# Designing a helical minibinder against an actinomycete toxin

Target, a toxin from Actinomycetes or possibly one domain of it: MAKVKDSIDVNQSPEDAWAHVLDLSRYGEWLTLHDGWRSELPSPDEIQKGTKVSSVIAAKNAKLRFDWVVDEFDPARRVDLKGDGKGGVTVTLTLTVEPAKSGSKVGLEVNLTGSPMMSLIIRSTAKILKGEINQSLKNFRDLYSRP

Starting binder, 68 residues: LIEAVRREKAAVMRHLRRRKRRAERRGAGRPGARREIQSADDRAEALNELYRAVMTQLKEEEAEAARQ

A model of the two together, with the target as the first chain:
Amino acid sequence: MAKVKDSIDVNQSPEDAWAHVLDLSRYGEWLTLHDGWRSELPSPDEIQKGTKVSSVIAAKNAKLRFDWVVDEFDPARRVDLKGDGKGGVTVTLTLTVEPAKSGSKVGLEVNLTGSPMMSLIIRSTAKILKGEINQSLKNFRDLYSRP
Amino acid sequence: LIEAVRREKAAVMRHLRRRKRRAERRGAGRPGARREIQSADDRAEALNELYRAVMTQLKEEEAEAARQ
């Protein structure tokens, strides 16, 4: 198991930041790991526990398809997407929104699990994701925080 | 760390090949054997993708450390 998380303060109300988190159609504009959706997307108001989407995740020339299920959904606060990869790695992607002095604090966490046989590969993959998560949050701030 | 990751990848690949061979030996007339073989092939392909990304990252870190 390896876990990577980061957060960033954004100049958005919690309600606006949450609406942006649920706008899956724009993930390609800020989430550096995102290489496109491979399924129809729900509208933001359709998203709930059990909602399914598929995407391709890309980093360092590797592309892996994931079939995601919303595993946790706490409106205006948190959404978890759980996906199984074909390489024997399970991924949970968590997005959070909290009120903050600047407007909101947006968090992104990735939790990687898999066979003990793959422990070094899993931990090394987490290192790749650390930079990707940090950059993605900066992109999110830049995309949405303009007046 | 690079050599340790290489050895781990090789061990996982040997494991997948053993599972594939076992399915092939049992596979004539057994339900799901073709799916098991395809699953092993899909997992090997995904592992090769992931390994390539990991090795790229580790080599970049090694080069960066050498500059500092």

The site combines a target helix (S119 to I128), the loop leading into it (M117, M118), and neighbouring strands and loops around K60 to L64 and K86. The binder's first helix lies against M117 to I121, while its second runs from K86 past L64 and the target helix to K60.

All structures here are computed, and every effect on binding reflects a model's assessment of the predicted interface rather than a measurement. Each mutant is made from the running best, initially the starting binder, and takes its place only if superior.

## 1. G29D

Binder G29 sits in a loop with no stable target contact. With aspartate there, the modelled interaction is essentially unchanged. D29 also stays clear of the target, which probably explains the indifference, and the replacement is not kept.

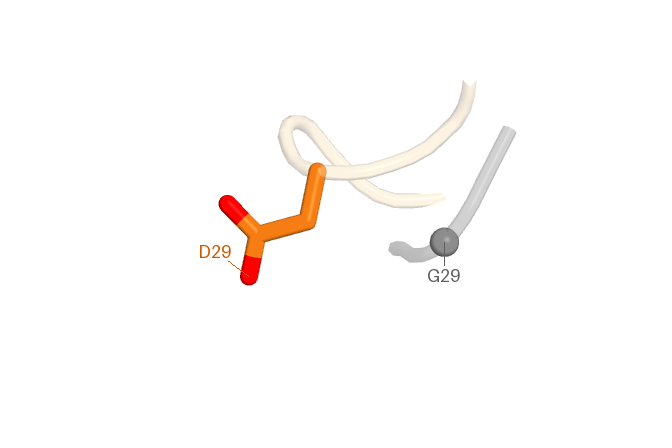
G29D, with the old binder overlaid on the new pose and no target residue near enough to draw; close-ups show old side chains in gray, new ones in orange and target residues in blue. The close-ups each come from a single predicted structure, whose polar contacts are dashed; some don't hold up in repeat predictions, and the text doesn't count them.

## 2. R43P

R43, in the binder's second helix, grazes the target's K86, G87 and G88. The proline mutant is level by the score, so arginine stays. P43 still brushes K86 and G87, suggesting that the long, charged side chain contributes little.

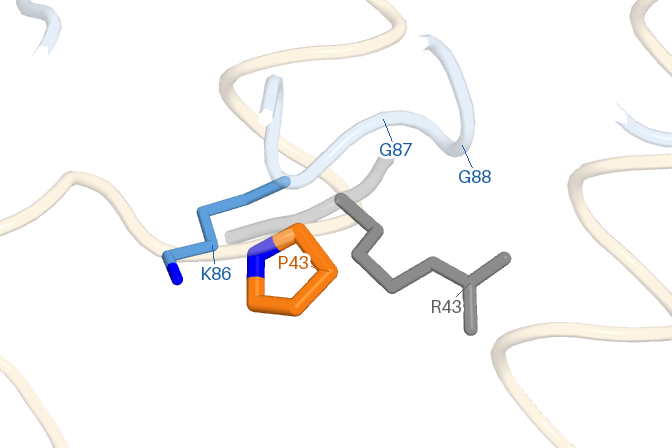
R43P beside target K86, G87 and G88.

## 3. L50K and L58P

Both replacements fall in the second helix, where L50 rests against target I121 and T125 and L58 only skims S124. The mutant is far inferior by the score, and the model cannot place it reliably on the target. Lysine may bring charge into a hydrophobic contact, and proline may disrupt the helix; either could be responsible.

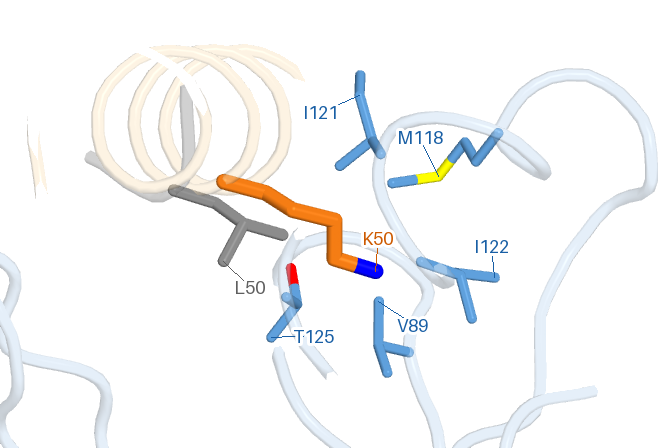
L50K, overlaid on the earlier design's pose, with target V89, M118, I121, I122 and T125.

## 4. E49Q and Q68N

Binder E49, in the second helix, hydrogen-bonds to the backbone of target K63 and leans on L64. Q68, at the binder's C-terminus, has no lasting contact. The modelled interaction gets stronger, and this mutant becomes the running best.

Q49 keeps both contacts and adds A62, while N68 remains free. Elsewhere, binder V5 meets L120 and A53 gains a backbone hydrogen bond with N61, although E8 loses its bond to S119 and T56 leaves K60. A neutral amide plausibly suits this partly nonpolar strand better than a carboxylate, but neither replacement is tested alone.

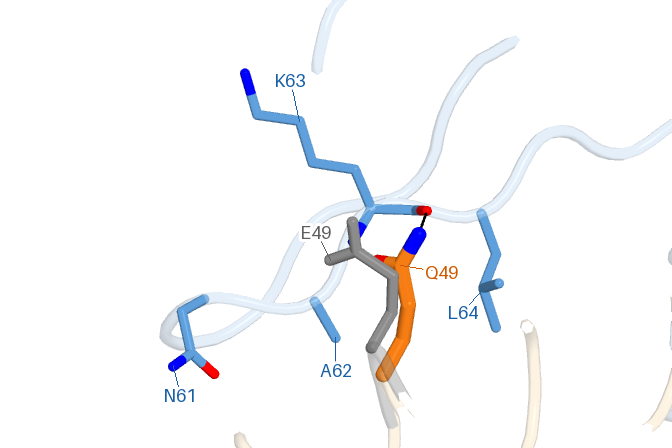
E49Q beside target N61, A62, K63 and L64.

## 5. A11G and L47Q

A11, in the first helix, lightly touches target M117, and L47, in the second, is at the fringe of M118 and I121. This pair is inferior by the score. G11 and Q47 remain marginal, with Q47 also near G87, while binder V5 loses L120 and E8 stops resting on I121. Glycine may loosen the helix, or glutamine may be too polar for its neighbours.

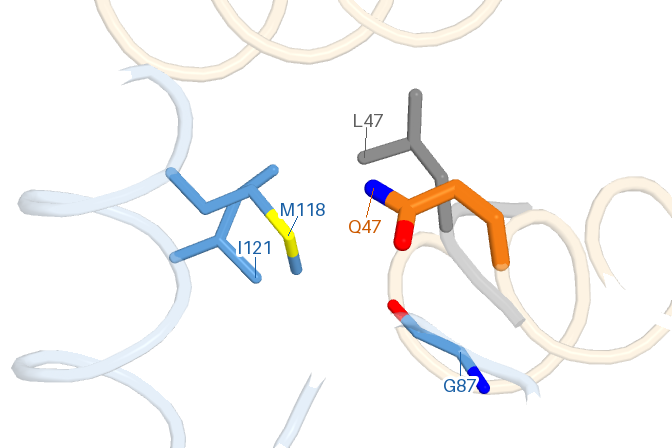
L47Q near target G87, M118 and I121.

## 6. V12A and Q49R

V12, in the first helix, lies against target M117 and M118. Q49 touches A62 and L64 and bonds to the K63 backbone. Changing both makes the modelled interaction much weaker, and no dependable binding mode emerges. Alanine probably covers the methionines less well, and arginine puts a bulky positive group near K63. Their separate effects are unknown.

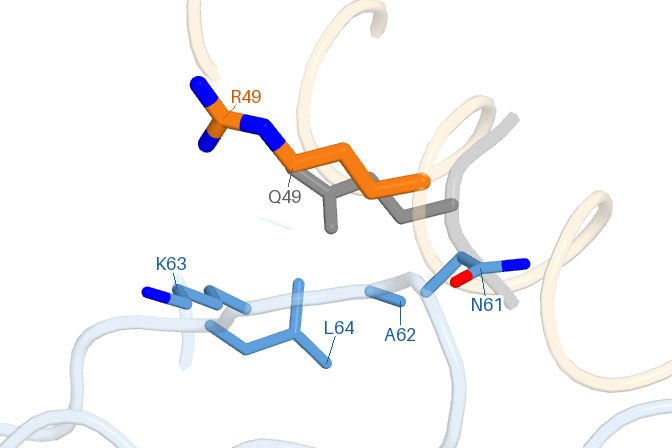
Q49R with target N61, A62, K63 and L64.

## 7. L47K

Binder L47 has only slight contact with target M118 and I121. Lysine here is far inferior by the score. K47 actually presses more closely on G87 and M118, but binder V12 loses M118, D42 loses K86 and R43 loses G87. A charge beside the hydrophobic patch probably costs more than the closer contact repays.

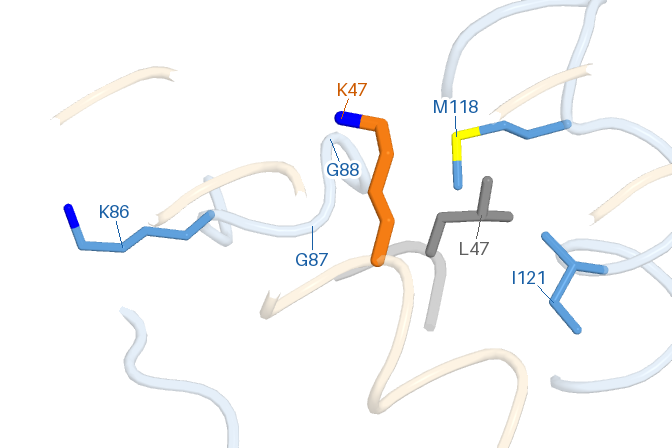
L47K among target K86, G87, G88, M118 and I121.

## 8. A4D and V5F

Early in the first helix, A4 grazes target L120 and V5 sits against it. The modelled interaction weakens sharply with these replacements. D4 stays peripheral, while F5 spreads over L120, I121 and S124. Binder E8 no longer rests on I121, and A53 loses its bond to N61. The ring may nudge the binder out of position, or the aspartate may be unwelcome beside L120.

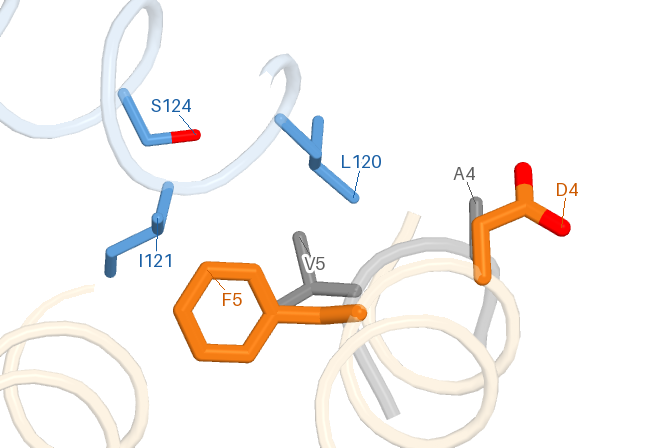
V5F and A4D beside target L120, I121 and S124.

## 9. A53L

A53, in the second helix, touches target K60 and forms a backbone hydrogen bond with N61. Leucine is superior by the score and joins Q49 and N68 in the running best.

L53 reaches A59, K60, A62 and I128, although the N61 bond is gone, and binder L47 now settles against M118. The larger hydrophobic side chain seems to fill a space between the target's strand region and its helix that alanine leaves open. As the only replacement, it earns the credit.

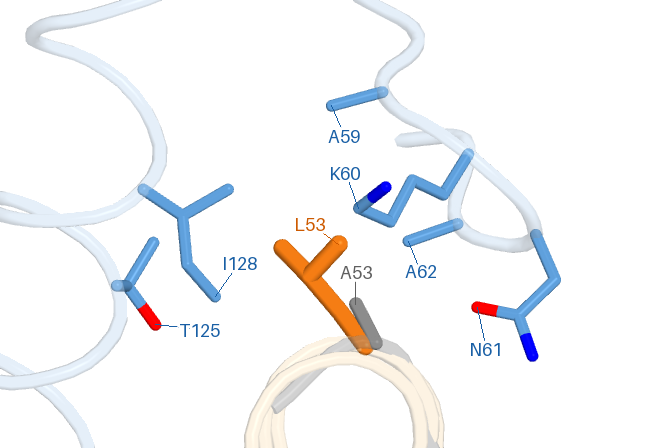
A53L among target A59, K60, N61, A62, T125 and I128.

## 10. A46R and L50Y

One turn apart in the second helix, A46 contacts target G87 and L50 contacts L64 and I121. The mutant is inferior by a wide margin in the score. R46 touches L64, K86 and G87 and bonds to the R65 backbone, but brings its charge close to that of K86. Y50 keeps L64 and trades I121 for V89 and T125. Repulsion, an ill-fitting ring, or both could outweigh the added contacts.

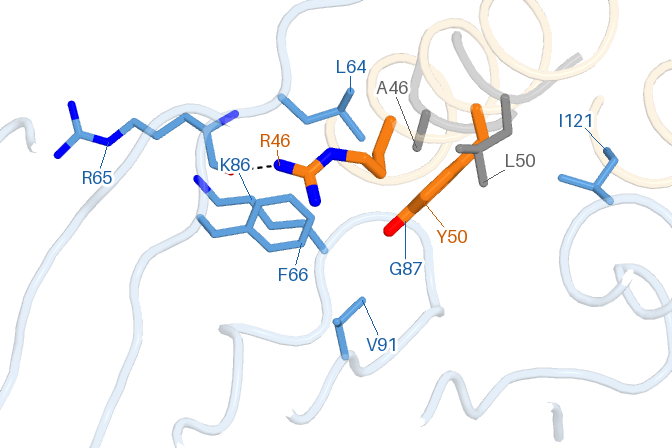
L50Y and A46R with target L64, R65, F66, K86, G87, V91 and I121.

## 11. A4V and Q49D

Binder A4 is at the edge of target L120, while Q49 engages A62, K63 and L64. Together, these replacements leave the modelled interaction much weaker. V4 gains a firmer contact with L120 and binder R43 forms a salt bridge with D84, but D49 hardly reaches the strand. Aspartate is probably too short to keep the K63 backbone bond, and it restores a negative charge there, though a cost from V4 cannot be excluded.

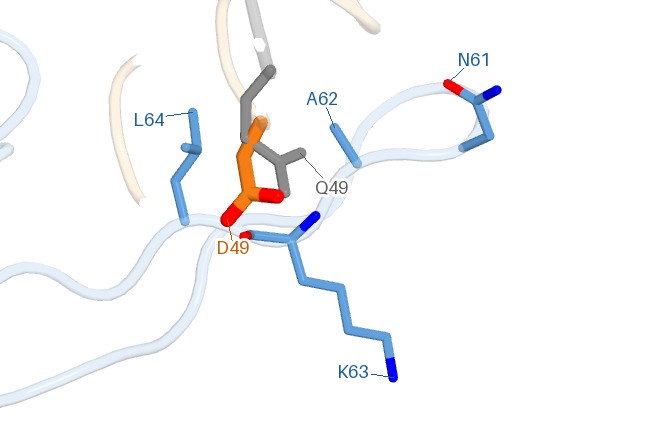
Q49D beside target N61, A62, K63 and L64.

## 12. K9Y and R43Q

K9, in the first helix, skims target I121, and R43 lies against G87. The score hardly moves, so neither replacement is kept. Y9 and Q43 reproduce the old contacts, suggesting that neither position depends on a positive charge.

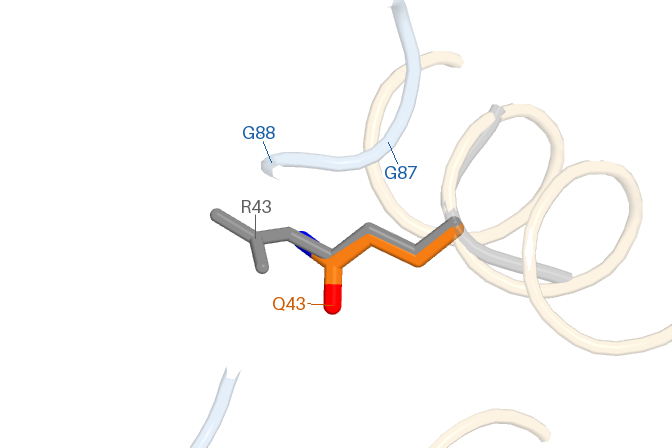
R43Q near target G87 and G88.

## 13. E8Q

E8, in the first helix, nestles among target M117, M118, L120 and I121, hydrogen-bonding to the backbone of the last two. With glutamine, the modelled interaction gets weaker. Q8 keeps these contacts and adds a backbone bond to M117, while binder L47 loses M118. The charge probably matters: a carboxylate is well suited to the exposed backbone NH groups and partial positive charge at the start of the target helix.

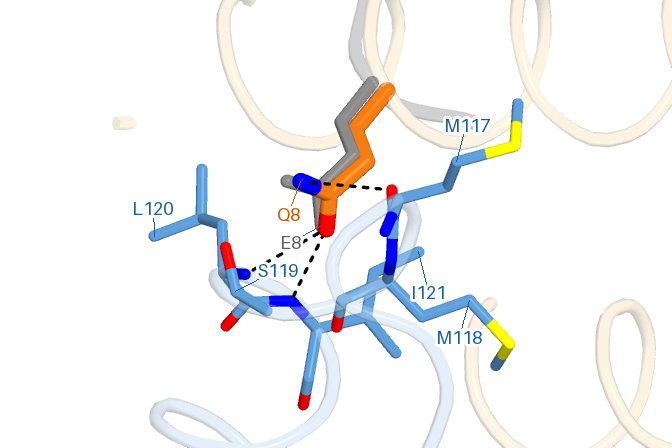
E8Q with target M117, M118, S119, L120 and I121.

## 14. L50W and R52D

In the second helix, L50 bridges target L64 and I121, and R52 just brushes N61. This mutant is inferior by the score. W50 contacts V89, I121 and T125 and hydrogen-bonds to T125, but gives up L64, and D52 has no stable contact. Binder L1 and V5 both leave L120, hinting that the bulky ring displaces the first helix, although R52D may contribute.

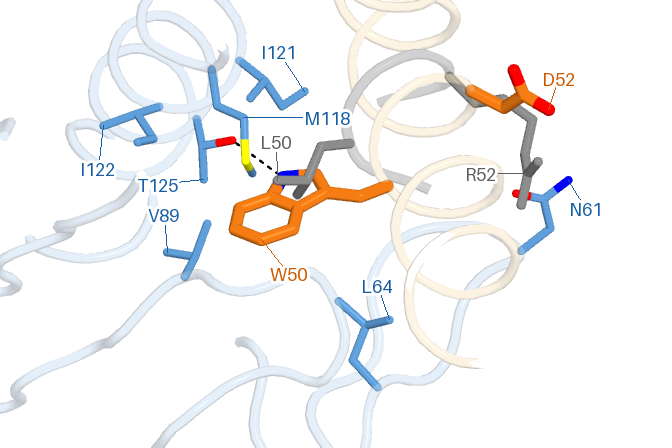
L50W and R52D with target N61, L64, V89, M118, I121, I122 and T125.

## 15. A28P

A28 lies in the loop between the binder's helices, with no persistent target contact. Proline makes no appreciable difference to the modelled interaction and is not kept. P28 is likewise free of the target, and the loop apparently accommodates its rigidity.

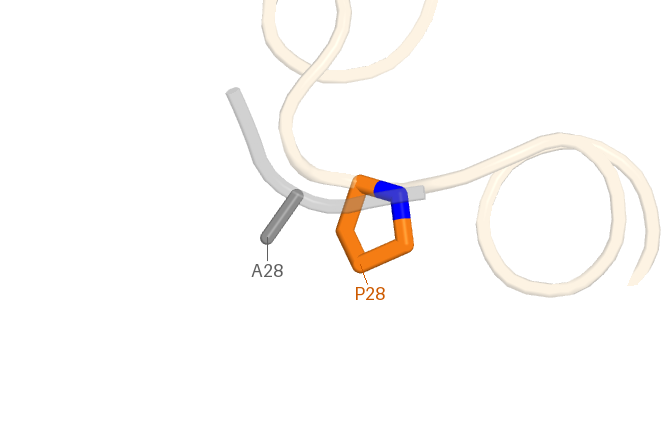
A28P, with no target residue near enough to draw.

## 16. K9Y and Q57E

Binder K9 grazes target I121. Q57, in the second helix, hydrogen-bonds to K60 and rests on K60 and I128. The mutant is on a par by the score, and the running best stands. Y9 stays peripheral, while E57 forms a salt bridge with K60 and keeps I128. The bridge may add little because it replaces a hydrogen bond, and binder E60 already pairs with that lysine.

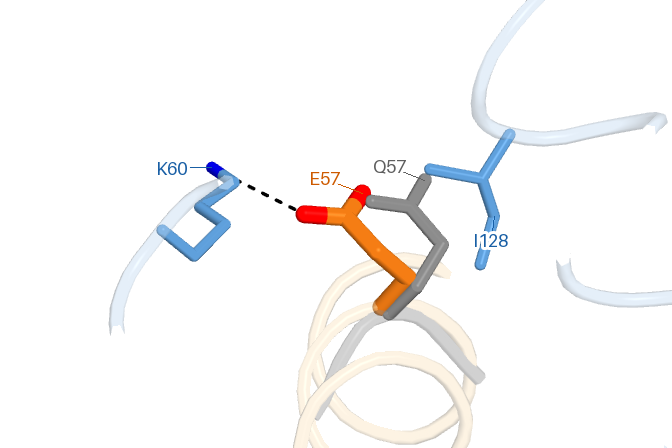
Q57E beside target K60 and I128.

## 17. R43G

Binder R43 rests on the target loop at G87. Glycine makes the modelled interaction far weaker. G43 scarcely touches G87, and binder L47 loses M118. These small contact changes do not explain so large a drop. Since proline and glutamine are tolerated here in other mutants, glycine's added backbone flexibility is a possible cause.

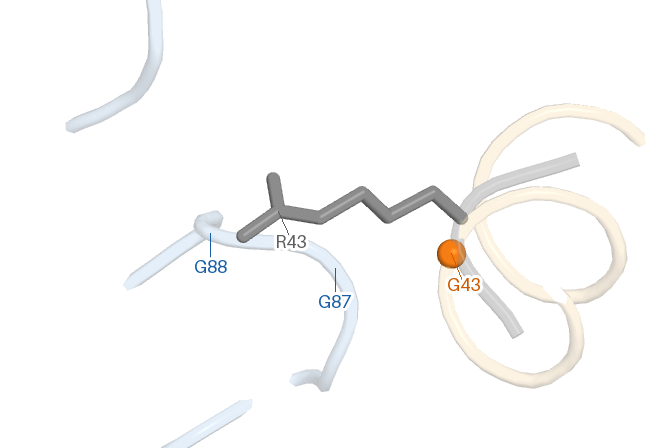
R43G near target G87 and G88.

## The overall best design

Final binder, from mutant 9: LIEAVRREKAAVMRHLRRRKRRAERRGAGRPGARREIQSADDRAEALNQLYRLVMTQLKEEEAEAARN

It carries E49Q, A53L and Q68N. It is far superior to the starting binder by the score, and its interface is predicted with confidence.

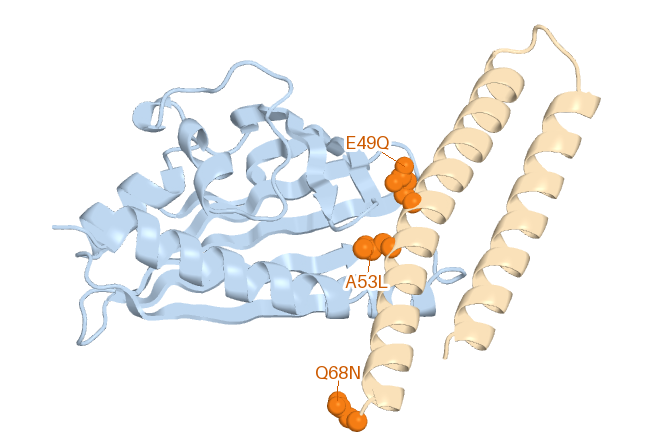
The whole final complex, with the target in pale blue, the binder in pale orange and the side chains that differ from the start as orange spheres.

## What this target wants from a binder

In the first helix, the predictions favor a glutamate at position 8 to cap the target helix at L120 and I121. Modest hydrophobic side chains, V5 and V12, flank it and cover L120, M117 and M118.

In the second helix, they favor leucine at 53 to reach A59, A62 and I128, and leucine at 47 beside M118. They also favor neutral glutamine at 49 for the K63 backbone and leucine at 50 between L64 and I121, although these two positions are only tested alongside other replacements. Q57 and E60 supply polar partners for target K60. Positions 9, 28 and 29 tolerate the changes tried.

The clearest things to avoid, by these predictions, are lysine at 47, glycine at 43 and neutralizing E8. Paired replacements also caution against charge at 49 or 50, aromatic rings at 5 or 50, shrinking V12, and arginine at 46 next to target K86. Extra contacts alone do not ensure a stronger modelled interaction: the favored side chains fill available space and match the local chemistry.